Interviewer: The starting design is a 63-residue minibinder against a fucose-specific lectin from Sistotremastrum.

The target sequence is: MGDEDRVEVGAFTIKAGYSVDVTCTAMAAWHQRVWVYLKHQASASSTEDEDHEFVGGGKDNGTQDAMSTKSDSSIKTWSFAKNATTDRYIYVAIQHSTDGKDDTWKNSSVVGPIKIDLDANTIIGIFTSEDGADKSYDDCIVRVVTKKA

The binder starts as: MSFKERLRAMISVFYSVFEALGLGDEPPEDAFIKVEYDPEINTLTLHMELSEELLEKLRERLR

A model of the two together, with the target as the first chain:
């Protein structure tokens, strides 16, 4: 029995001319991992241009944990520069595990994209996850801050 | 999913977003989610509309 196949949820549109910072917070007792996919097409089946994996959680339920880049635990933000002419799209896949080990990961339910127009030059996208019916809190939150340079 | 379960899920989304953005532990009465379909990307997008006071708090936290 292996890890479940990832389920990509999107699309949050990054408008041409906007730069991006992505951060994730885990608030669940189970371990969490998030893939964030940057795509030039608004399709879950299309191949991403770049991706990034965040990991975290496995702490007391409700404790906020700033998730780290899988390959470098000191890095907690994925940033990328604007594309002056092309819209791009964010998809996410979120999984949870009781012990964080290989072959134990299951897909979380994801809600999003949630869009907040902060001001004329800043748009925020949010994805949230739930892994159980009794939770009044999300297990993971993905925050995509886009800014027009 | 029953109506009660759908309502609970929407409330949970509000609380989770506010907590994650540092806006407090209880969403205000005048925050709204509006659902819009974007046919260009075949996506239902949830627009969270906040008061100017809450937007200013969020701007300060993102500086």
């Amino acid at each position: 029995m292996g890890d479940e196949d990832r389920v990509e949820v999107g699309a949050f549109t990054i408008k041409a001319g906007y730069s991006v910072d992505v951060t994730c917070t885990a608030m669940a007792a189970w371990h969490q991992r998030v893939w964030v996919y940057l795509k030039h097409q608004a399709s879950a089946s299309s191949t991403e241009d770049e991706d990034h994996e965040f990991v975290g959680g496995g702490k007391d339920n409700g404790t906020q944990d700033a998730m780290s880049t899988k390959s470098d635990s000191s890095i907690k933000t994925w940033s990328f520069a604007k594309n002056a002419t092309t819209d791009r799209y964010i998809y996410v896949a979120i999984q949870h595990s009781t012990d964080g080990k290989d072959d134990t990961w299951k897909n979380s339910s994801v809600v999003g994209p949630i869009k907040i127009d902060l001001d004329a030059n800043t748009i925020i996208g949010i994805f949230t996850s739930e892994d159980g019916a009794d939770k009044s809190y999300d297990d993971c939150i993905v925050r995509v801050v886009t800014k027009k340079a | 999913m029953s109506f009660k379960e759908r309502l609970r899920a929407m409330i949970s989304v509000f609380y989770s977003v506010f907590e994650a953005l540092g806006l407090g532990d209880e969403p205000p009465e005048d925050a709204f989610i509006k659902v819009e379909y974007d046919p260009e990307i075949n996506t239902l997008t949830l627009h969270m509309e906040l008061s100017e006071e809450l937007l200013e708090k969020l701007r300060e936290r993102l500086r």

How does it sit?

Designer: Its second strand pairs with the target's strand at P113 and K115. From the binder's first helix, V13, V17, A20 and L21 cover a hydrophobic patch that includes the target's V111, I126 and I141. Its second helix lies against the target's L118 and I124, and its loop residue I41 reaches the target's A42 and Y89. All structures and binding effects here are computed, and none is measured.

Interviewer: Taking the best design so far as the parent each time, what is your verdict on S16L+L62K: a help, a hindrance, or neither?

Designer: A large predicted hindrance. In the parent, S16 on the first helix touches the target's D138, and L62 on the second meets its I124. The variant has no reliable placement. Putting grease beside an acid and charge beside a hydrocarbon could each be costly, but I can't separate them.

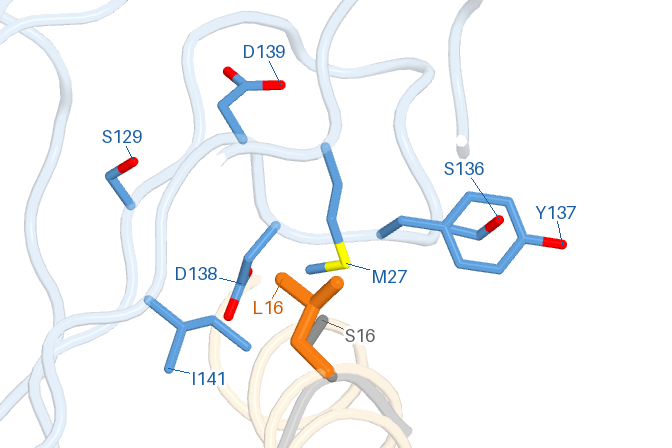
S16L laid onto the parent's pose near the target's S136, Y137 and D138, with the old side chain gray, the new one orange and target residues blue. In every panel, a dashed line is a polar contact in that particular model; the text goes by what most predictions agree on, which may be fewer bonds.

Interviewer: Would L21F+L55D disrupt binding?

Designer: Yes, severely, in the prediction. The first helix's L21 normally contacts the target's I126 and R143, while the second helix's L55 covers its L118. No dependable complex emerges. Aspartate seems a poor partner for leucine, though the bulkier phenylalanine may also be responsible.

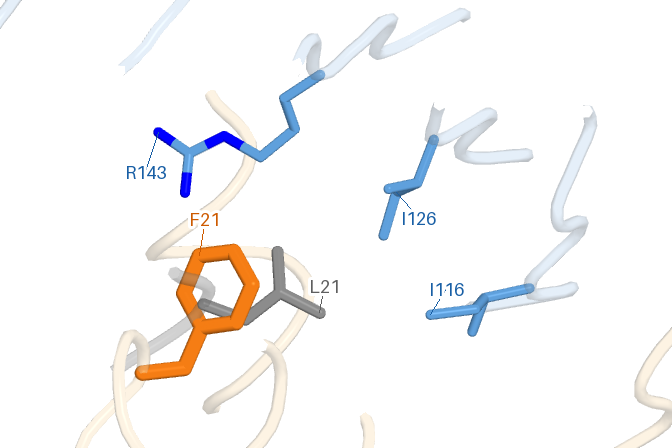
L21F laid onto the parent's pose beside the target's I116, I126 and R143.

Interviewer: Does L58I help or hurt?

Designer: It is predicted to hurt. Leucine at this second-helix position reaches the target's L118 and I124, whereas isoleucine keeps only L118. The binder's S16, A20 and I41 also lose contacts, although its L44 finds the target's I114. The two side chains are isomers, so branching close to the backbone probably spoils the fit.

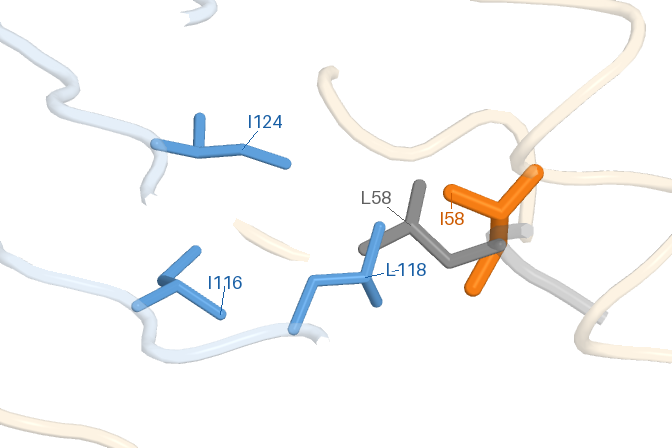
L58I with the target's I116, L118 and I124.

Interviewer: Does the M48L variant enhance binding?

Designer: Yes, computed binding improves, and it becomes the parent. Position 48 is on the pairing strand. Leucine keeps the backbone hydrogen bond to the target's K115 and the contact with I116, but gives up I114. The binder's R59 also settles against the target's D119. Perhaps a less flexible hydrophobic side chain is cheaper to hold in place; the contacts alone don't clearly explain the gain.

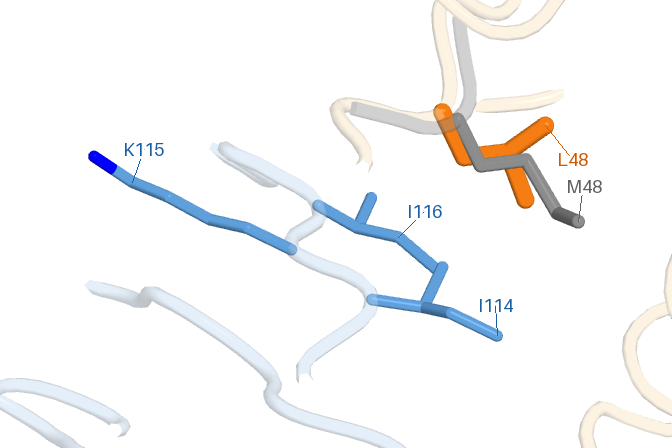
M48L with the target's I114, K115 and I116.

Interviewer: What is your verdict on I41Q+L58F?

Designer: A major hindrance, as modelled. The parent's loop residue I41 rests against the target's A42 and Y89, and its L58 nestles among the target's I116, L118 and I124. The variant's position is too uncertain to read. Glutamine may weaken the loop's hydrophobic contact, or the ring may crowd the helix.

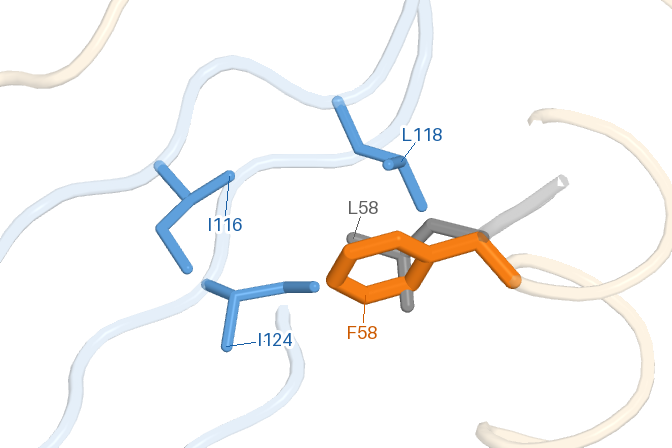
L58F with the target's I116, L118 and I124.

Interviewer: Would S12R disrupt binding?

Designer: Yes, binding is expected to weaken. In this parent, S12 on the first helix hydrogen-bonds to the backbone of the target's K135 and touches S136. Arginine only grazes them. The binder's V13 gains the target's I114, but its R59 loosens against D119. A small hydroxyl seems to suit this spot better than a long, positive side chain near a lysine.

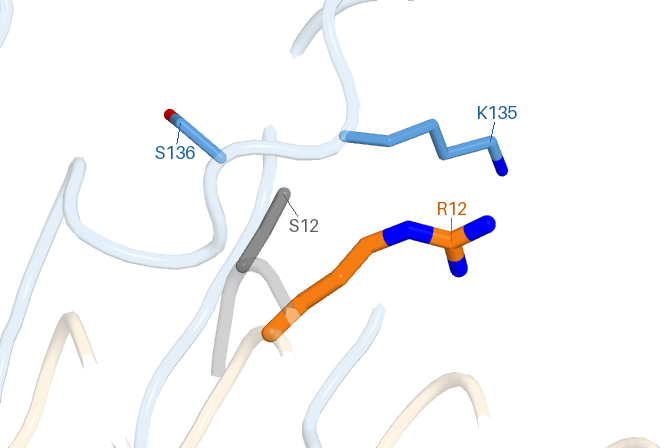
S12R with the target's K135 and S136.

Interviewer: Does V17Q+E19F help or hurt?

Designer: It hurts the predicted binding badly. Both are on the first helix. V17 only skims the target's I114, I126 and T128, whereas glutamine reaches I141 and hydrogen-bonds to R143. Phenylalanine removes E19's like charge near the target's D138 but finds no lasting partner. The binder also moves: its M10 meets the target's V111 and I114, while its S12 and V13 lose contacts. The new hydrogen bond apparently can't pay for that rearrangement, whichever mutation drives it.

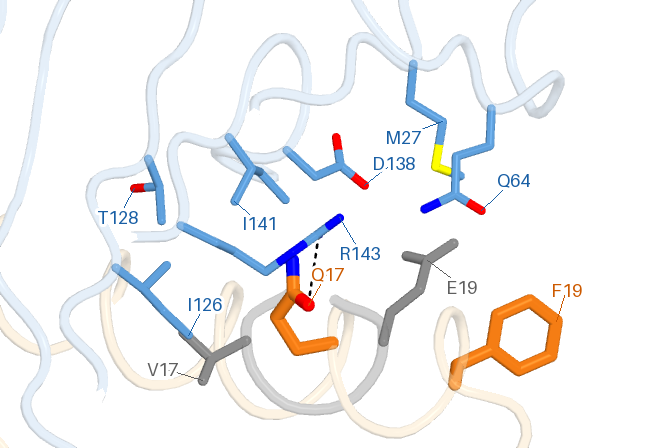
V17Q+E19F with the target's I126, D138, I141 and R143.

Interviewer: Does V13I+L55M enhance binding?

Designer: No, it reduces modelled binding. On the first helix, V13 touches the target's V111 and Y137, and isoleucine retains only V111. Methionine at 55 still meets the target's L118. The binder's V17 and A20 gain contacts, while its A9, S16 and I41 lose some. Extra bulk at 13 may nudge the helix, but L55M could contribute too.

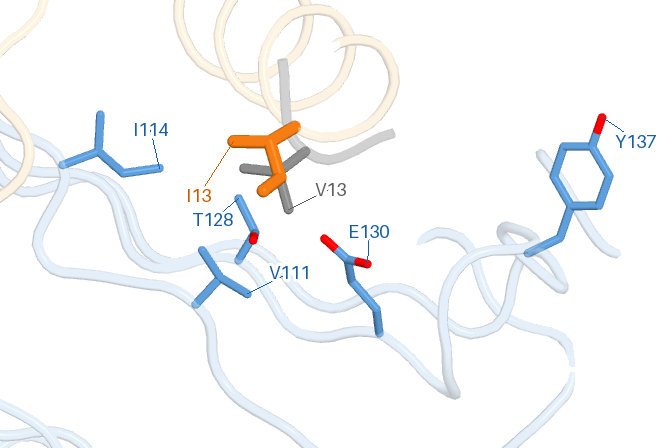
V13I with the target's V111, T128 and Y137.

Interviewer: And I41W+L55F: a help, a hindrance, or neither?

Designer: A severe hindrance, by prediction. Aromatic rings replace the loop's isoleucine, beside the target's A42 and Y89, and the second helix's leucine, beside its L118. No trustworthy arrangement results. Both positions stay hydrophobic, so size or shape is the likelier problem at one or both.

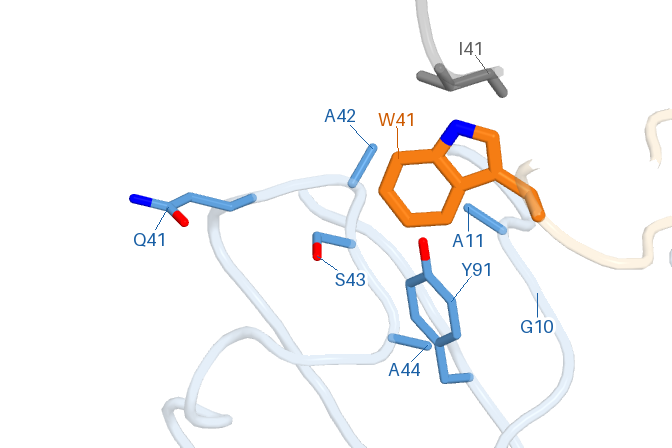
I41W laid onto the parent's pose near the target's G10, A11, A42 and Y91.

Interviewer: Would S12R+T43I disrupt binding?

Designer: Yes, computed binding falls. On the pairing strand, T43 hydrogen-bonds to the backbone of the target's A11 and touches P113. Isoleucine, lacking a hydroxyl, trades these for packing with A11, A42 and Y89. This time R12 keeps the hydrogen bond to the target's K135, though the binder's A9 loses Y137. Since S12R is unfavorable alone, I can't pin the loss on T43I.

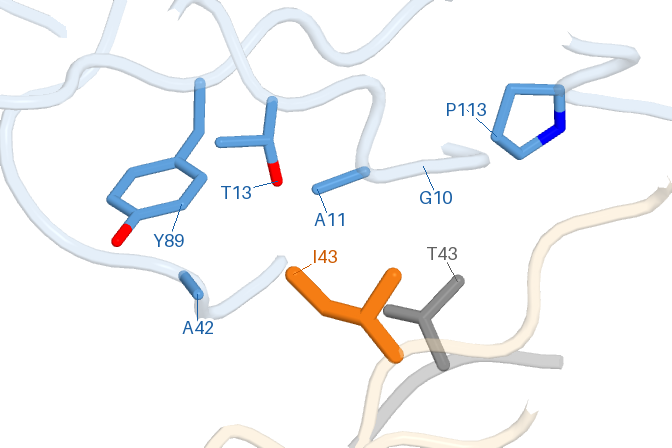
T43I with the target's A11, A42, Y89 and P113.

Interviewer: Does L21Y+R59Q help or hurt?

Designer: It is expected to hurt. The parent's L21 brushes the target's I116 and I126, while tyrosine has no consistent contact. On the second helix, R59 hydrogen-bonds to the backbone of the target's L118 and forms a salt bridge with D119. Glutamine instead hydrogen-bonds to D119 and T122. The binder repositions, gaining some contacts but losing those of its S12. Losing the charge pair is a plausible cost, though tyrosine may share the blame.

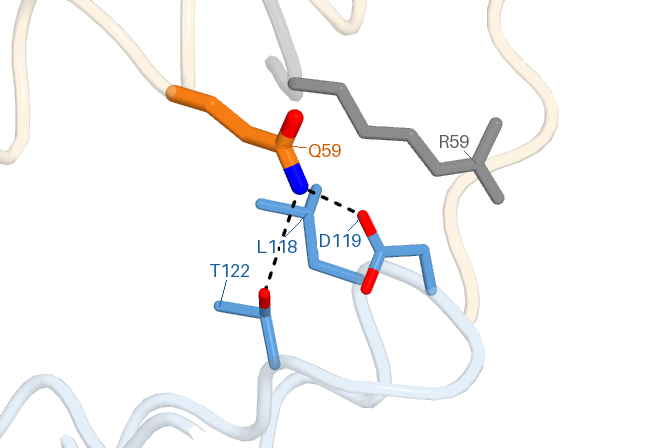
R59Q with the target's L118, D119 and T122.

Interviewer: Does the A20N+L62V variant enhance binding?

Designer: Yes, predicted binding improves, and both mutations carry forward. On the first helix, asparagine keeps alanine's contact with the target's I141. Near the end of the second, valine exchanges leucine's contact with the target's I124 for L118 and V145. The shorter hydrophobic side chain may seat that end better, and asparagine offers hydrogen-bonding capacity, but neither can be credited alone.

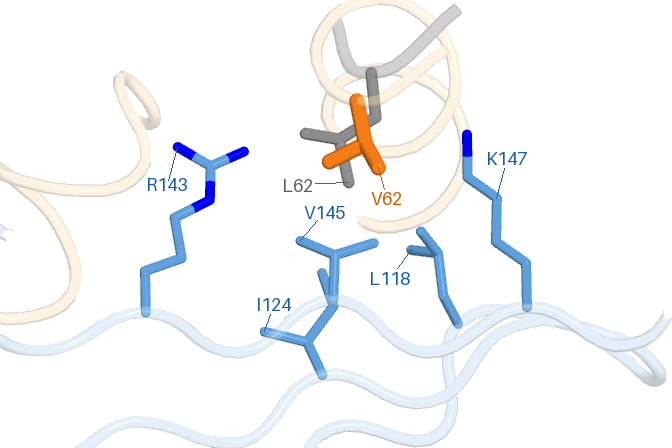
L62V with the target's L118, I124 and V145.

Interviewer: What is your verdict on V13A+E19K?

Designer: A predicted help, so this is the new parent. Alanine at 13 keeps the target's V111 and swaps Y137 for T128, while the binder's S12 picks up Y137. Lysine at 19 makes no persistent contact but removes the negative charge near the target's D138. A closer-fitting helix and reduced repulsion are both plausible. Removing that charge guarantees nothing, though, as V17Q+E19F shows.

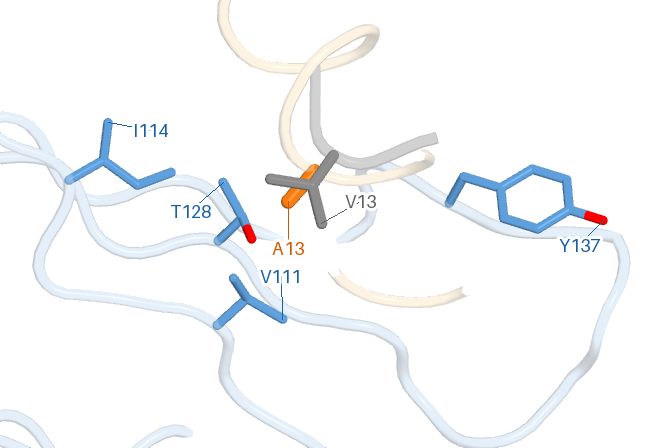
V13A with the target's V111, T128 and Y137.

Interviewer: Would M10Q+T43I disrupt binding?

Designer: Yes, heavily, in the model. M10 on the first helix has no regular target partner, and glutamine only brushes the target's V111. Isoleucine at 43 again gives up the hydrogen bond to the target's A11 and the P113 contact, touching A11 and A42 instead. That recurring loss casts suspicion on T43I, but M10Q might also unsettle the binder's own fold.

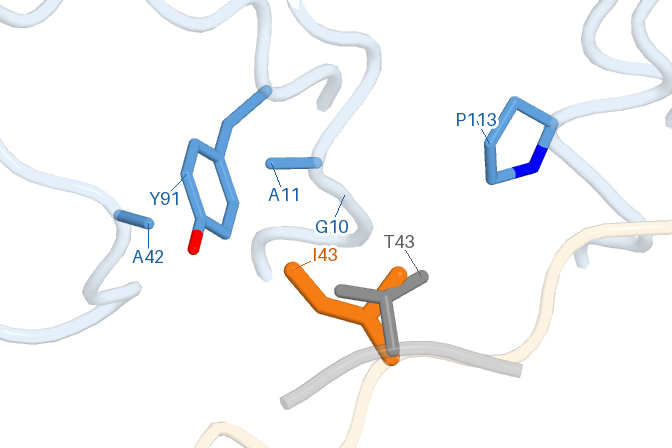
T43I with the target's A11, A42 and P113.

Interviewer: Does I41E help or hurt?

Designer: It hurts modelled binding greatly. In this parent, the loop's isoleucine touches the target's A11, A42 and Y89, and glutamate keeps only A42. The binder's nearby T43 also loses its hydrogen bond to A11 and its contact with P113. A charge seems unwelcome on this nonpolar patch, and the disturbance spreads into the strand.

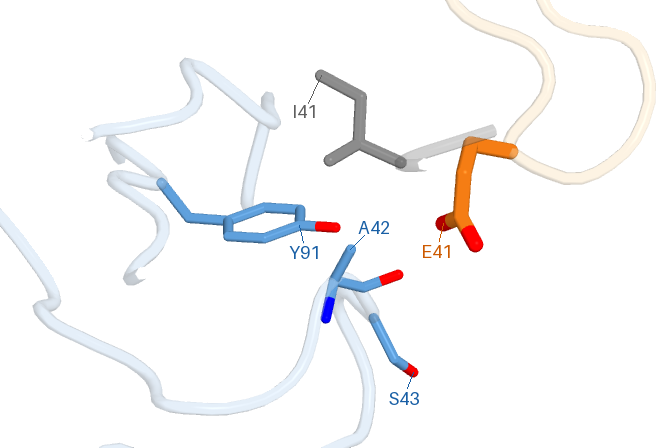
I41E with the parent laid onto the variant's pose, near the target's A42, S43 and Y91.

Interviewer: Does the R59L variant enhance binding?

Designer: No, it sharply reduces predicted binding. Leucine still touches the target's L118 and D119, but can form neither arginine's hydrogen bond to the L118 backbone nor its salt bridge. A new hydrogen bond from the binder's S16 to the target's S136 backbone doesn't compensate. With only one mutation involved, this is good reason to think arginine's polar tip matters.

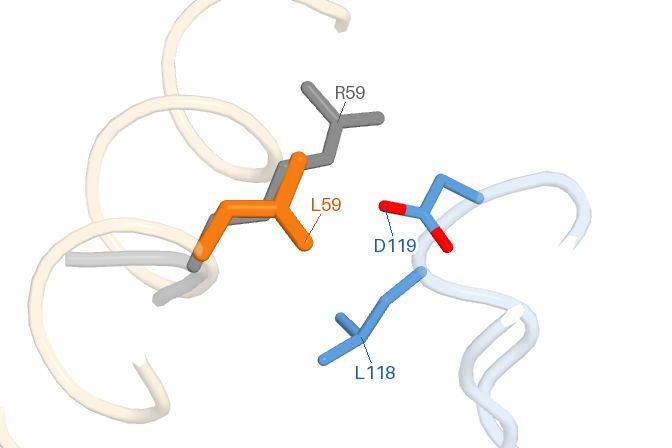
R59L with the target's L118 and D119.

Interviewer: Which design comes out best overall?

Designer: The one carrying V13A+E19K+A20N+M48L+L62V, predicted to bind far better than the start, with a well-defined interface. In that model, its N20 hydrogen-bonds to the target's T25, its S16 to the Y137 backbone, and its V62 backbone to K147.

Its sequence is: MSFKERLRAMISAFYSVFKNLGLGDEPPEDAFIKVEYDPEINTLTLHLELSEELLEKLRERVR

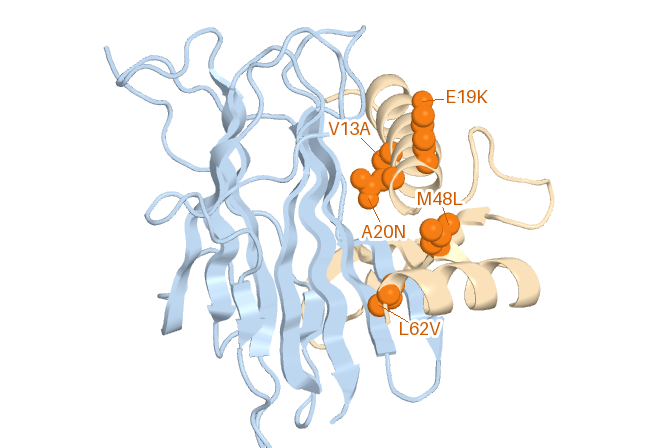
The whole final complex, with the target pale blue, the binder pale orange and side chains that differ from the start as orange spheres.

Interviewer: So what does this target want from a binder?

Designer: The predictions favor a strand whose backbone at 46 and 48 pairs with the target's P113 and K115, with leucine at 48 against I116. They favor isoleucine at binder position 41 for the patch around the target's A42 and Y89, serine at 12, leucine at 58 among the target's I116, L118 and I124, and arginine at 59 for D119.

Less firmly, because these positions change only in pairs, they favor alanine at 13, serine at 16, lysine at 19, asparagine at 20 and threonine at 43, with aliphatic side chains at 17, 21, 55 and 62. They argue against charge or aromatic bulk on the hydrophobic patches, against isoleucine at 58, and against trading the hydrogen bonds at 43 and 59 for packing alone.